The target was an acetyltransferase from bacteria of the phylum Pseudomonadota.

Target sequence: MMTTPIGEPSDTIHIGPATTRHFCNLRNVELASFETLRAAGAVTGDPAASSDEELQVYLDAGLLLAAFDGTESSVGYAGGYISEGWLHIGEVDVHPEWQRQGIGRRLINALLTEGRTRHLVGAMLTTDRFAPFNAPFYSSLGFQAIEGDACPVRLKEILAAEAVKGLNPLRRVAMVLVF

Starting nanobody (VHH): QVQLVESGGGLVQAGGSLRLSCAASGNISSIAVIGWYRQTPGSQRELVATIDSLPSWEAGNTNYVDSVKGRFTISGDNAKNTVYLQMSSLKPEDTAVYYCNLVQLNDETRAWRFYWGQGTQVTVSS

Here is the predicted structure of the unmutated complex.
């Protein structure tokens, strides 16, 4: 079992754009963090990670950011895309050894800053309602839930697809931050 | 709840002007954003302009997409709960169904609600 590096892990981490050469490492972070989500009831089934095609969507949008440890390796990443004037945050992962050090917050804040610079309406995402690093975490950043029938059609379609993939629809929530 | 009614669409020659209205009725929150969107057949709705409600619809922050900057102006009238899109220097590519969207924060639940109007057709002939 690896432990958090002694001394200064989060203050040596820098947030910057990722490219295709980082895809393998980003998926490794995703797979490593999957068990944290499963233990909290947020996901089920076998571990899975984003495809090259999914990561390429974030890269093409200019919204694929990684938390680098001073090498080509990342300890976390976030990806998003723009739809209908909104920033959609599609993925945020931090390696278990680096969790609870504010890296996820830094990644999301970097995406939000870019969304504000592009004059978007706000940011949207879907997440688990109860896991502390999911909806409660996004609430601490100012996201608020969308009430049921008012949910935009695109987000309803995403939530429905999540249910088809086996995620518990009673646990899933769409959240919004208006800029 | 909330109802949004767009009006003011129609046929106009290139270079012309139209003013669209979005009248909101029902429980309107003090924290809200109204956006104008447009859609052509076979495409997703695209954002055109936004105005927020703080400190009032008349004084709210506005944003525009690049393709309409300098030609379209969004504005509001608190007393009428109405937001306007003044469209000038219209081009054939502005032809679309224009929709009003309201996103507002429910003060009691602290949750966002979204509402859409039914749309109004704008046709710009060359």

With each chain numbered sequentially, the target site comprised the strand residues Trp86, Met124, Val176 and Val178, together with loop residues Glu84–Gly85, His119–Val121, Phe179 and most of Gln144–Pro152. The nanobody engaged it mainly through CDR3, supported by framework residues Tyr37, Leu47 and Asn63. All structures and binding effects described here were computed, and none was measured.

## Mutant 1: p.Phe114Ser

The starting design served as the current lead. Its CDR3 residue Phe114, here swapped for serine, rested against target Trp86, Met124, Ile146, Pro152 and Val176. The predicted loss was large. The mutant could not be placed reliably, probably because a small hydroxyl side chain could not cover this hydrophobic patch.

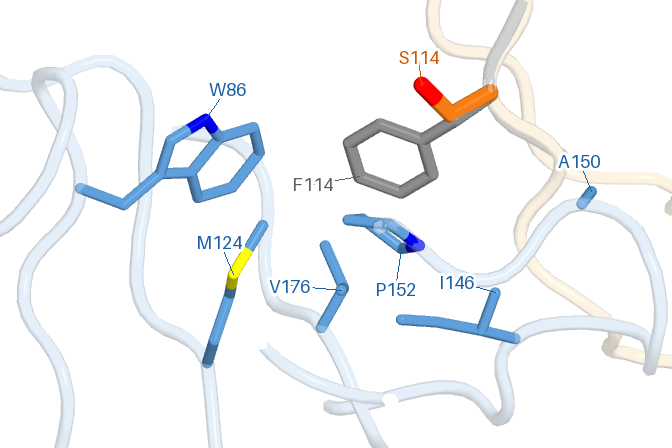
The p.Phe114Ser swap overlaid on the earlier pose, with the old side chain gray, the new one orange and target residues, including Trp86, Met124 and Pro152, blue. Here and below, any dashes link polar atoms that lie close in one sampled model; the text goes by what most predictions agree on, which may be fewer bonds.

## Mutant 2: p.Asn106Ser

Serine replaced CDR3 Asn106, which only grazed target Glu147. Binding was predicted to be much weaker, and no dependable model of the complex emerged. So marginal a contact did not explain the result; asparagine may have supported the loop's shape.

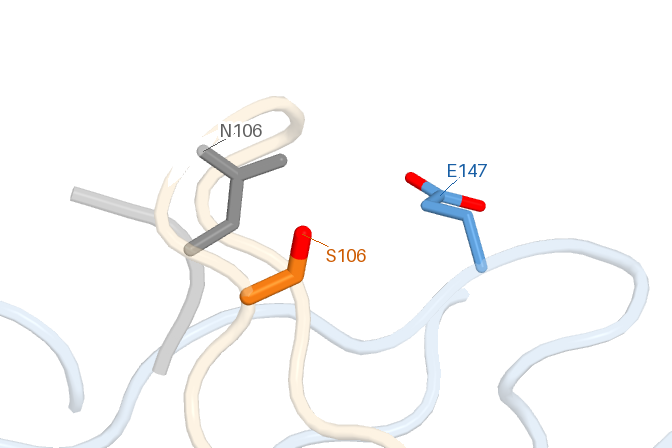
The p.Asn106Ser swap beside target Glu147.

## Mutant 3: p.Phe114Arg

Arginine took the place of binder Phe114 on the patch around target Trp86 and Met124. This swap was expected to hurt severely. The binder's position became uncertain, plausibly reflecting the cost of burying a charge among nonpolar side chains.

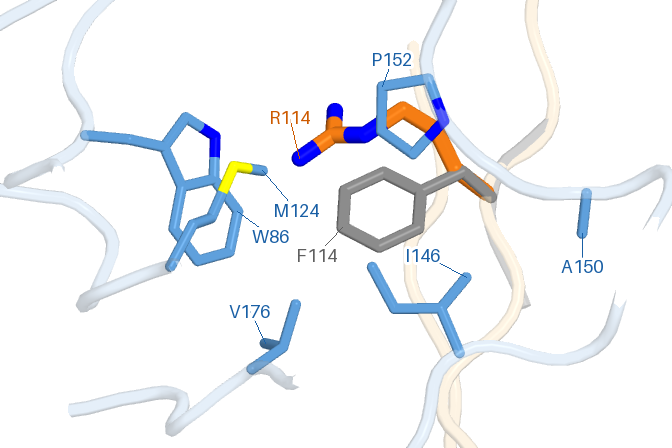
The p.Phe114Arg swap overlaid on the earlier pose, near target Trp86, Met124 and Ile146.

## Mutant 4: p.Ala111Ser

CDR3 Ala111, which lay against target Glu147, became serine. The predicted effect was negative. Without a trustworthy placement the cause remained unclear, although the added hydroxyl may have been awkward to accommodate.

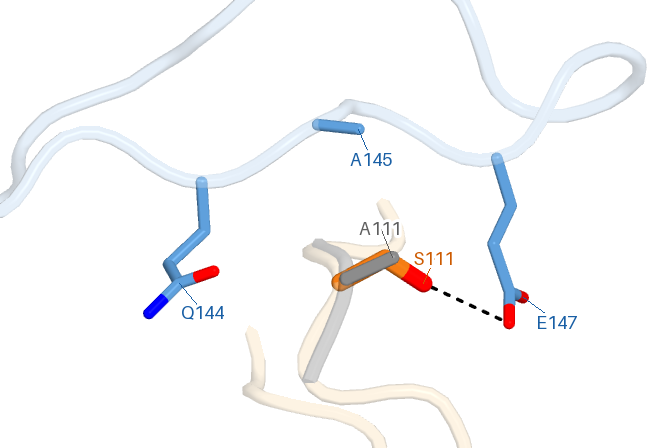
The p.Ala111Ser swap with target Gln144, Ala145 and Glu147.

## Mutant 5: p.Trp112Asn

Asparagine replaced CDR3 Trp112, which contacted target Gln144, Val176 and Val178. The tryptophan also formed main-chain hydrogen bonds with Ala145 and Glu147 and bonded to the Val176 backbone. The swap was predicted to impair binding greatly, and it left the complex poorly defined. A short amide probably could not replace a broad ring over the target's valines.

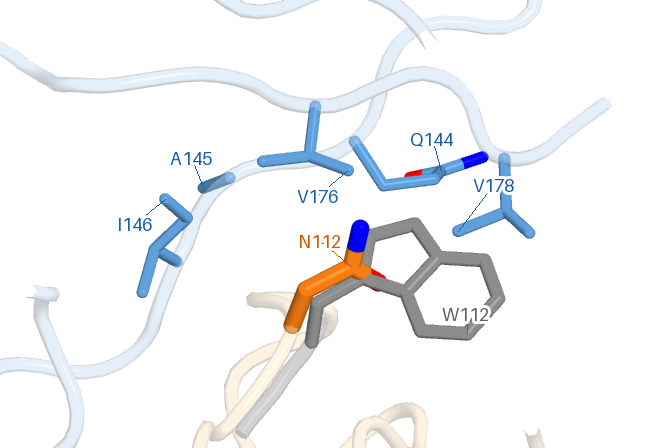
The p.Trp112Asn swap overlaid on the earlier pose, near target Gln144, Val176 and Val178.

## Mutant 6: p.Phe114His

Binder Phe114, seated among target Trp86, Met124 and Ile146, was changed to histidine. A large predicted loss followed, with no reliable binding geometry. Aromaticity alone seemed insufficient, since imidazole is smaller and more polar than a phenyl ring.

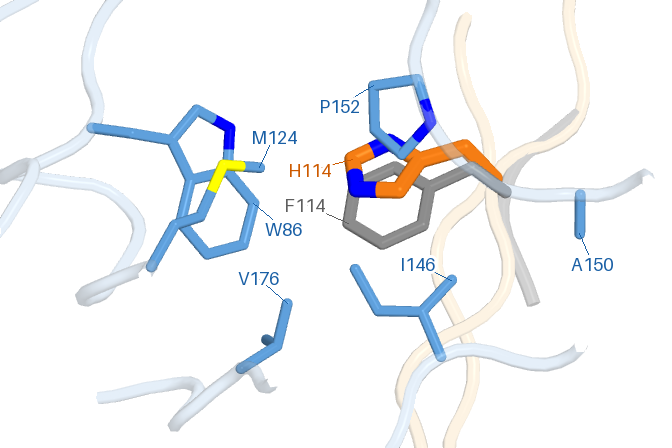
The p.Phe114His swap overlaid on the earlier pose, near target Trp86, Ile146 and Pro152.

## Mutant 7: p.Arg110Asn

CDR3 Arg110, which brushed target Gln144 and Ala145, became asparagine. This mutant was predicted to bind more tightly and became the current lead. Asn110 itself only skimmed Gln144, but binder Asn106 gained a hydrogen bond to target Glu147, and binder Phe114 a main-chain hydrogen bond with target Ala150. The benefit may therefore have come indirectly, through better seating of the loop.

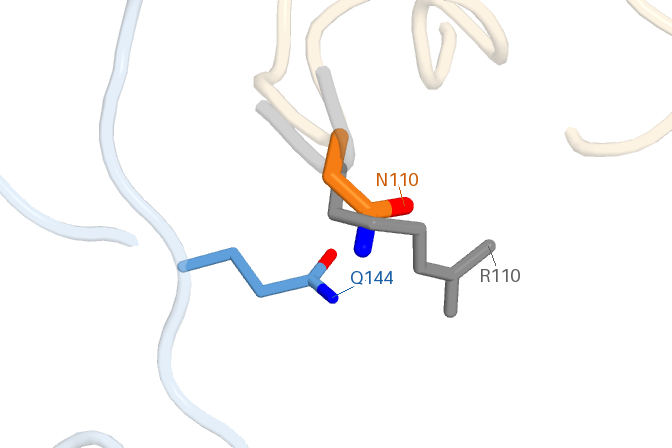
The p.Arg110Asn swap beside target Gln144.

## Mutant 8: p.Arg113Lys

Lysine replaced CDR3 Arg113, which in the current lead touched target Glu147 and Ala150 and formed salt bridges with Glu147 and Asp149. The predicted effect was strongly negative. Lysine kept the Glu147 and Ala150 contacts but lost the Asp149 bridge, and binder Phe114 lost its main-chain bond with Ala150. Arginine's broader guanidinium group was probably needed to span both acids.

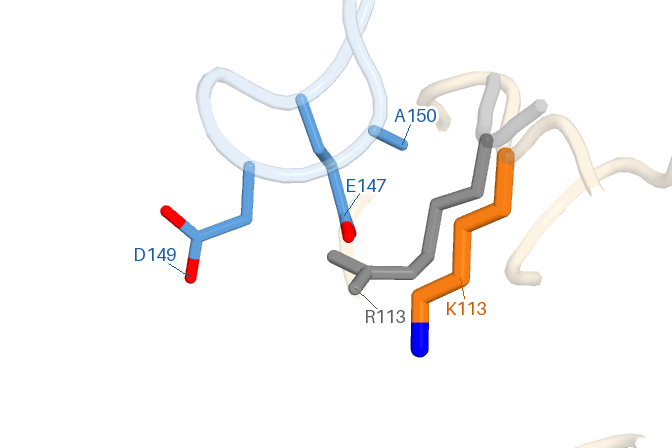
The p.Arg113Lys swap with target Glu147, Asp149 and Ala150.

## Mutant 9: p.Ala111Gln

Binder Ala111, adjoining target Glu147, was enlarged to glutamine. The mutant was predicted to bind far more weakly, and its orientation was unresolved. Together with the serine result, this suggested that the position tolerated added bulk or polarity poorly.

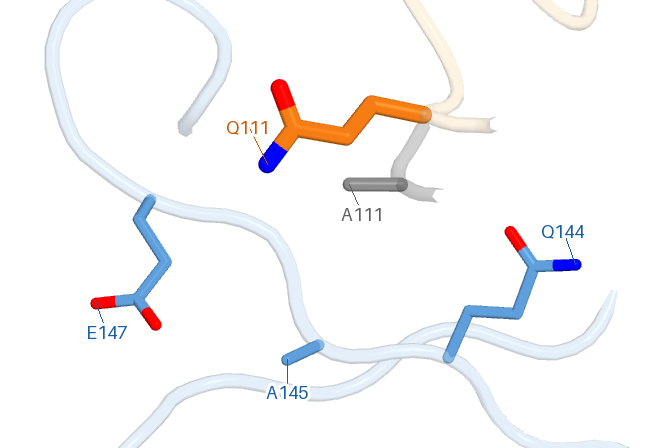
The p.Ala111Gln swap with target Gln144, Ala145 and Glu147.

## Mutant 10: p.Thr109Arg

CDR3 Thr109, which touched and hydrogen-bonded to target Glu147, became arginine. The swap was expected to hurt. Arginine stayed against Glu147 but exchanged the hydrogen bond for a salt bridge. A flexible ion pair may have been worth less than threonine's compact fit, especially as binder Arg113 already paired with that acid.

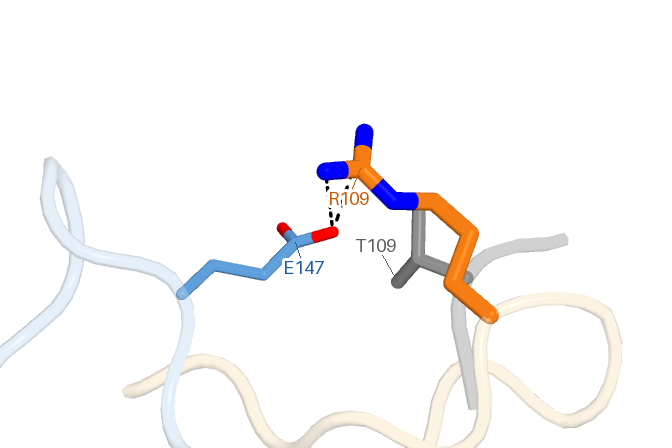
The p.Thr109Arg swap beside target Glu147.

## Mutant 11: p.Trp112Tyr

Tyrosine replaced binder Trp112, which covered target Gln144, Val176 and Val178. The result was a predicted gain, and the swap joined p.Arg110Asn in the current lead. Tyr112 retained those contacts and the main-chain bonds with Ala145 and Glu147. Binder Ala111 now reached target Ala145, while binder Tyr37 recovered a hydrogen bond to target Trp86 seen in the starting design. The smaller ring perhaps let the surrounding interface settle more closely.

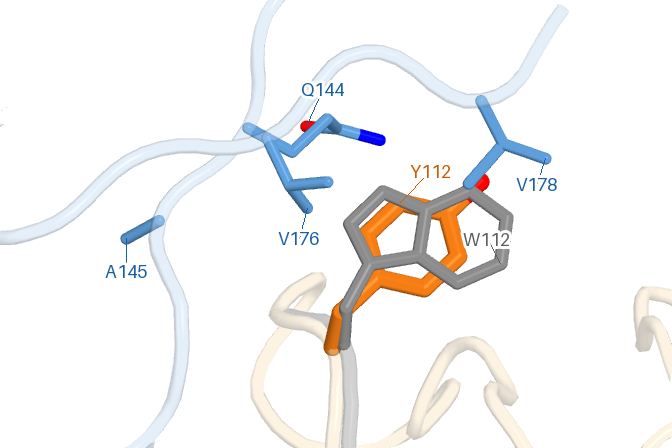
The p.Trp112Tyr swap with target Gln144, Ala145, Val176 and Val178.

## Mutant 12: p.Asp52Arg

Asp52 in CDR2, which had no persistent contact with the target, was changed to arginine. This was predicted to improve binding, and the mutant became the current lead. Arg52 hydrogen-bonded to the backbone of Phe179, the target's last residue. Its length and hydrogen-bond donors probably allowed a contact unavailable to aspartate.

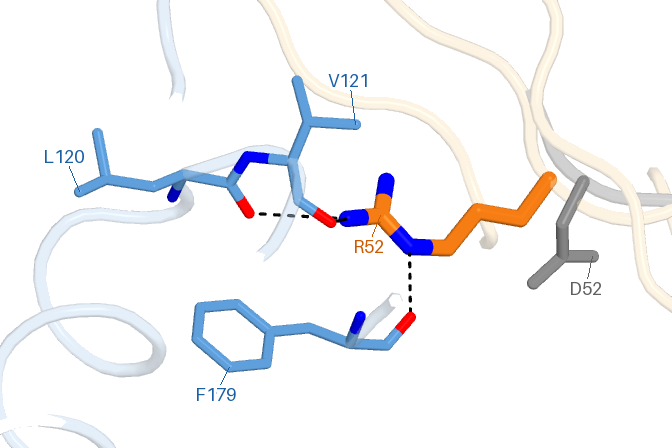
The p.Asp52Arg swap with target Leu120, Val121 and Phe179.

## Mutant 13: p.Tyr112Phe

Phenylalanine replaced binder Tyr112, which lay over target Gln144, Val176 and Val178. Predicted binding was essentially unchanged, and the current lead kept tyrosine. The same contacts and main-chain bonds persisted, suggesting that the ring mattered and the hydroxyl contributed little.

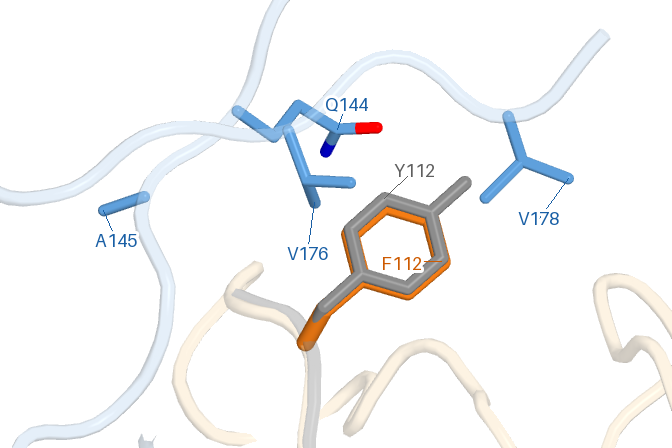
The p.Tyr112Phe swap with target Gln144, Val176 and Val178.

## Mutant 14: p.Phe114Val

Valine replaced binder Phe114, which now contacted target Trp86, Met124, Ile146 and Pro152 and shared a main-chain bond with Ala150. The predicted loss was severe. Only the Pro152 contact survived at this position, so valine, although hydrophobic, appeared too short for the patch.

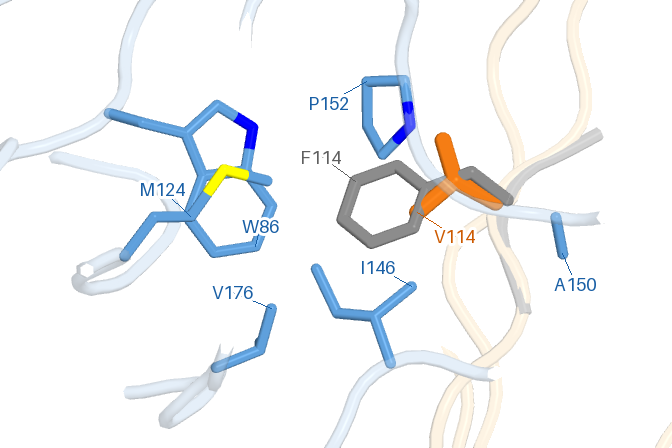
The p.Phe114Val swap with target Trp86, Met124, Ile146 and Pro152.

## Mutant 15: p.Phe114Tyr

Binder Phe114, against the same target patch, became tyrosine. The swap was expected to hurt greatly. Tyr114 touched target Trp86, Met124, Ala150 and Pro152 but lost Ile146 and the main-chain bond with Ala150, and binder Tyr37 lost its bond to Trp86. The hydroxyl probably displaced the ring from a snug nonpolar site.

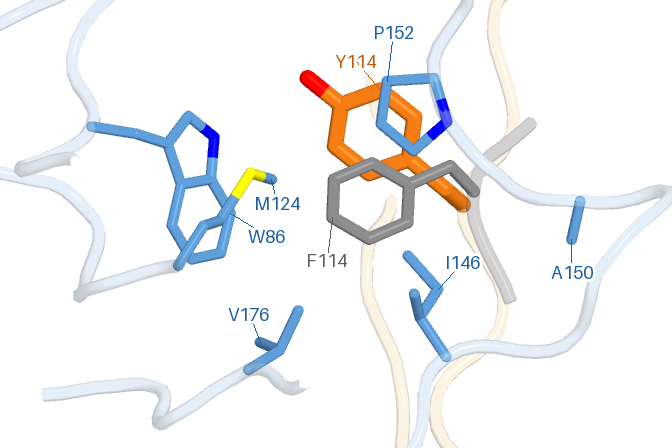
The p.Phe114Tyr swap with target Trp86, Met124, Ile146 and Ala150.

## The resulting design and the target's preferences

The best design was p.Asp52Arg/p.Arg110Asn/p.Trp112Tyr, predicted to bind far more tightly than the starting nanobody through a confidently modelled interface.

Final sequence: QVQLVESGGGLVQAGGSLRLSCAASGNISSIAVIGWYRQTPGSQRELVATIRSLPSWEAGNTNYVDSVKGRFTISGDNAKNTVYLQMSSLKPEDTAVYYCNLVQLNDETNAYRFYWGQGTQVTVSS

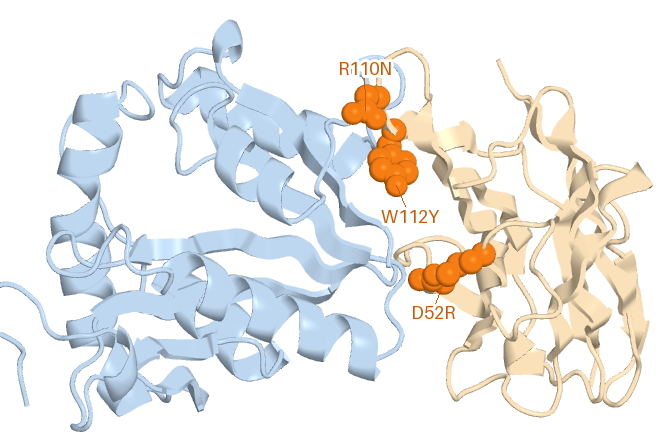
The whole final complex, with the target pale blue, the binder pale orange and side chains differing from the start as orange spheres.

The predictions favored an interface carried by binder residues 112–114, with main-chain bonds to the target's Ala145–Ala150 stretch. Position 114 called for phenylalanine against target Trp86 and Met124, position 113 for arginine bridging Glu147 and Asp149, and position 112 for tyrosine or phenylalanine over Val176 and Val178. Nearby, they favored binder Asn106, Thr109 and Ala111 around target Glu147, and Asn110, which hydrogen-bonded to target Gln144 in the final model. Binder Arg52 extended the interface to the target's C-terminus; the framework contacts were never varied. The swaps to avoid, on these predictions, were smaller or more polar residues at 114, lysine at 113, loss of the ring at 112, larger polar residues at 111, arginine at 109 and serine at 106.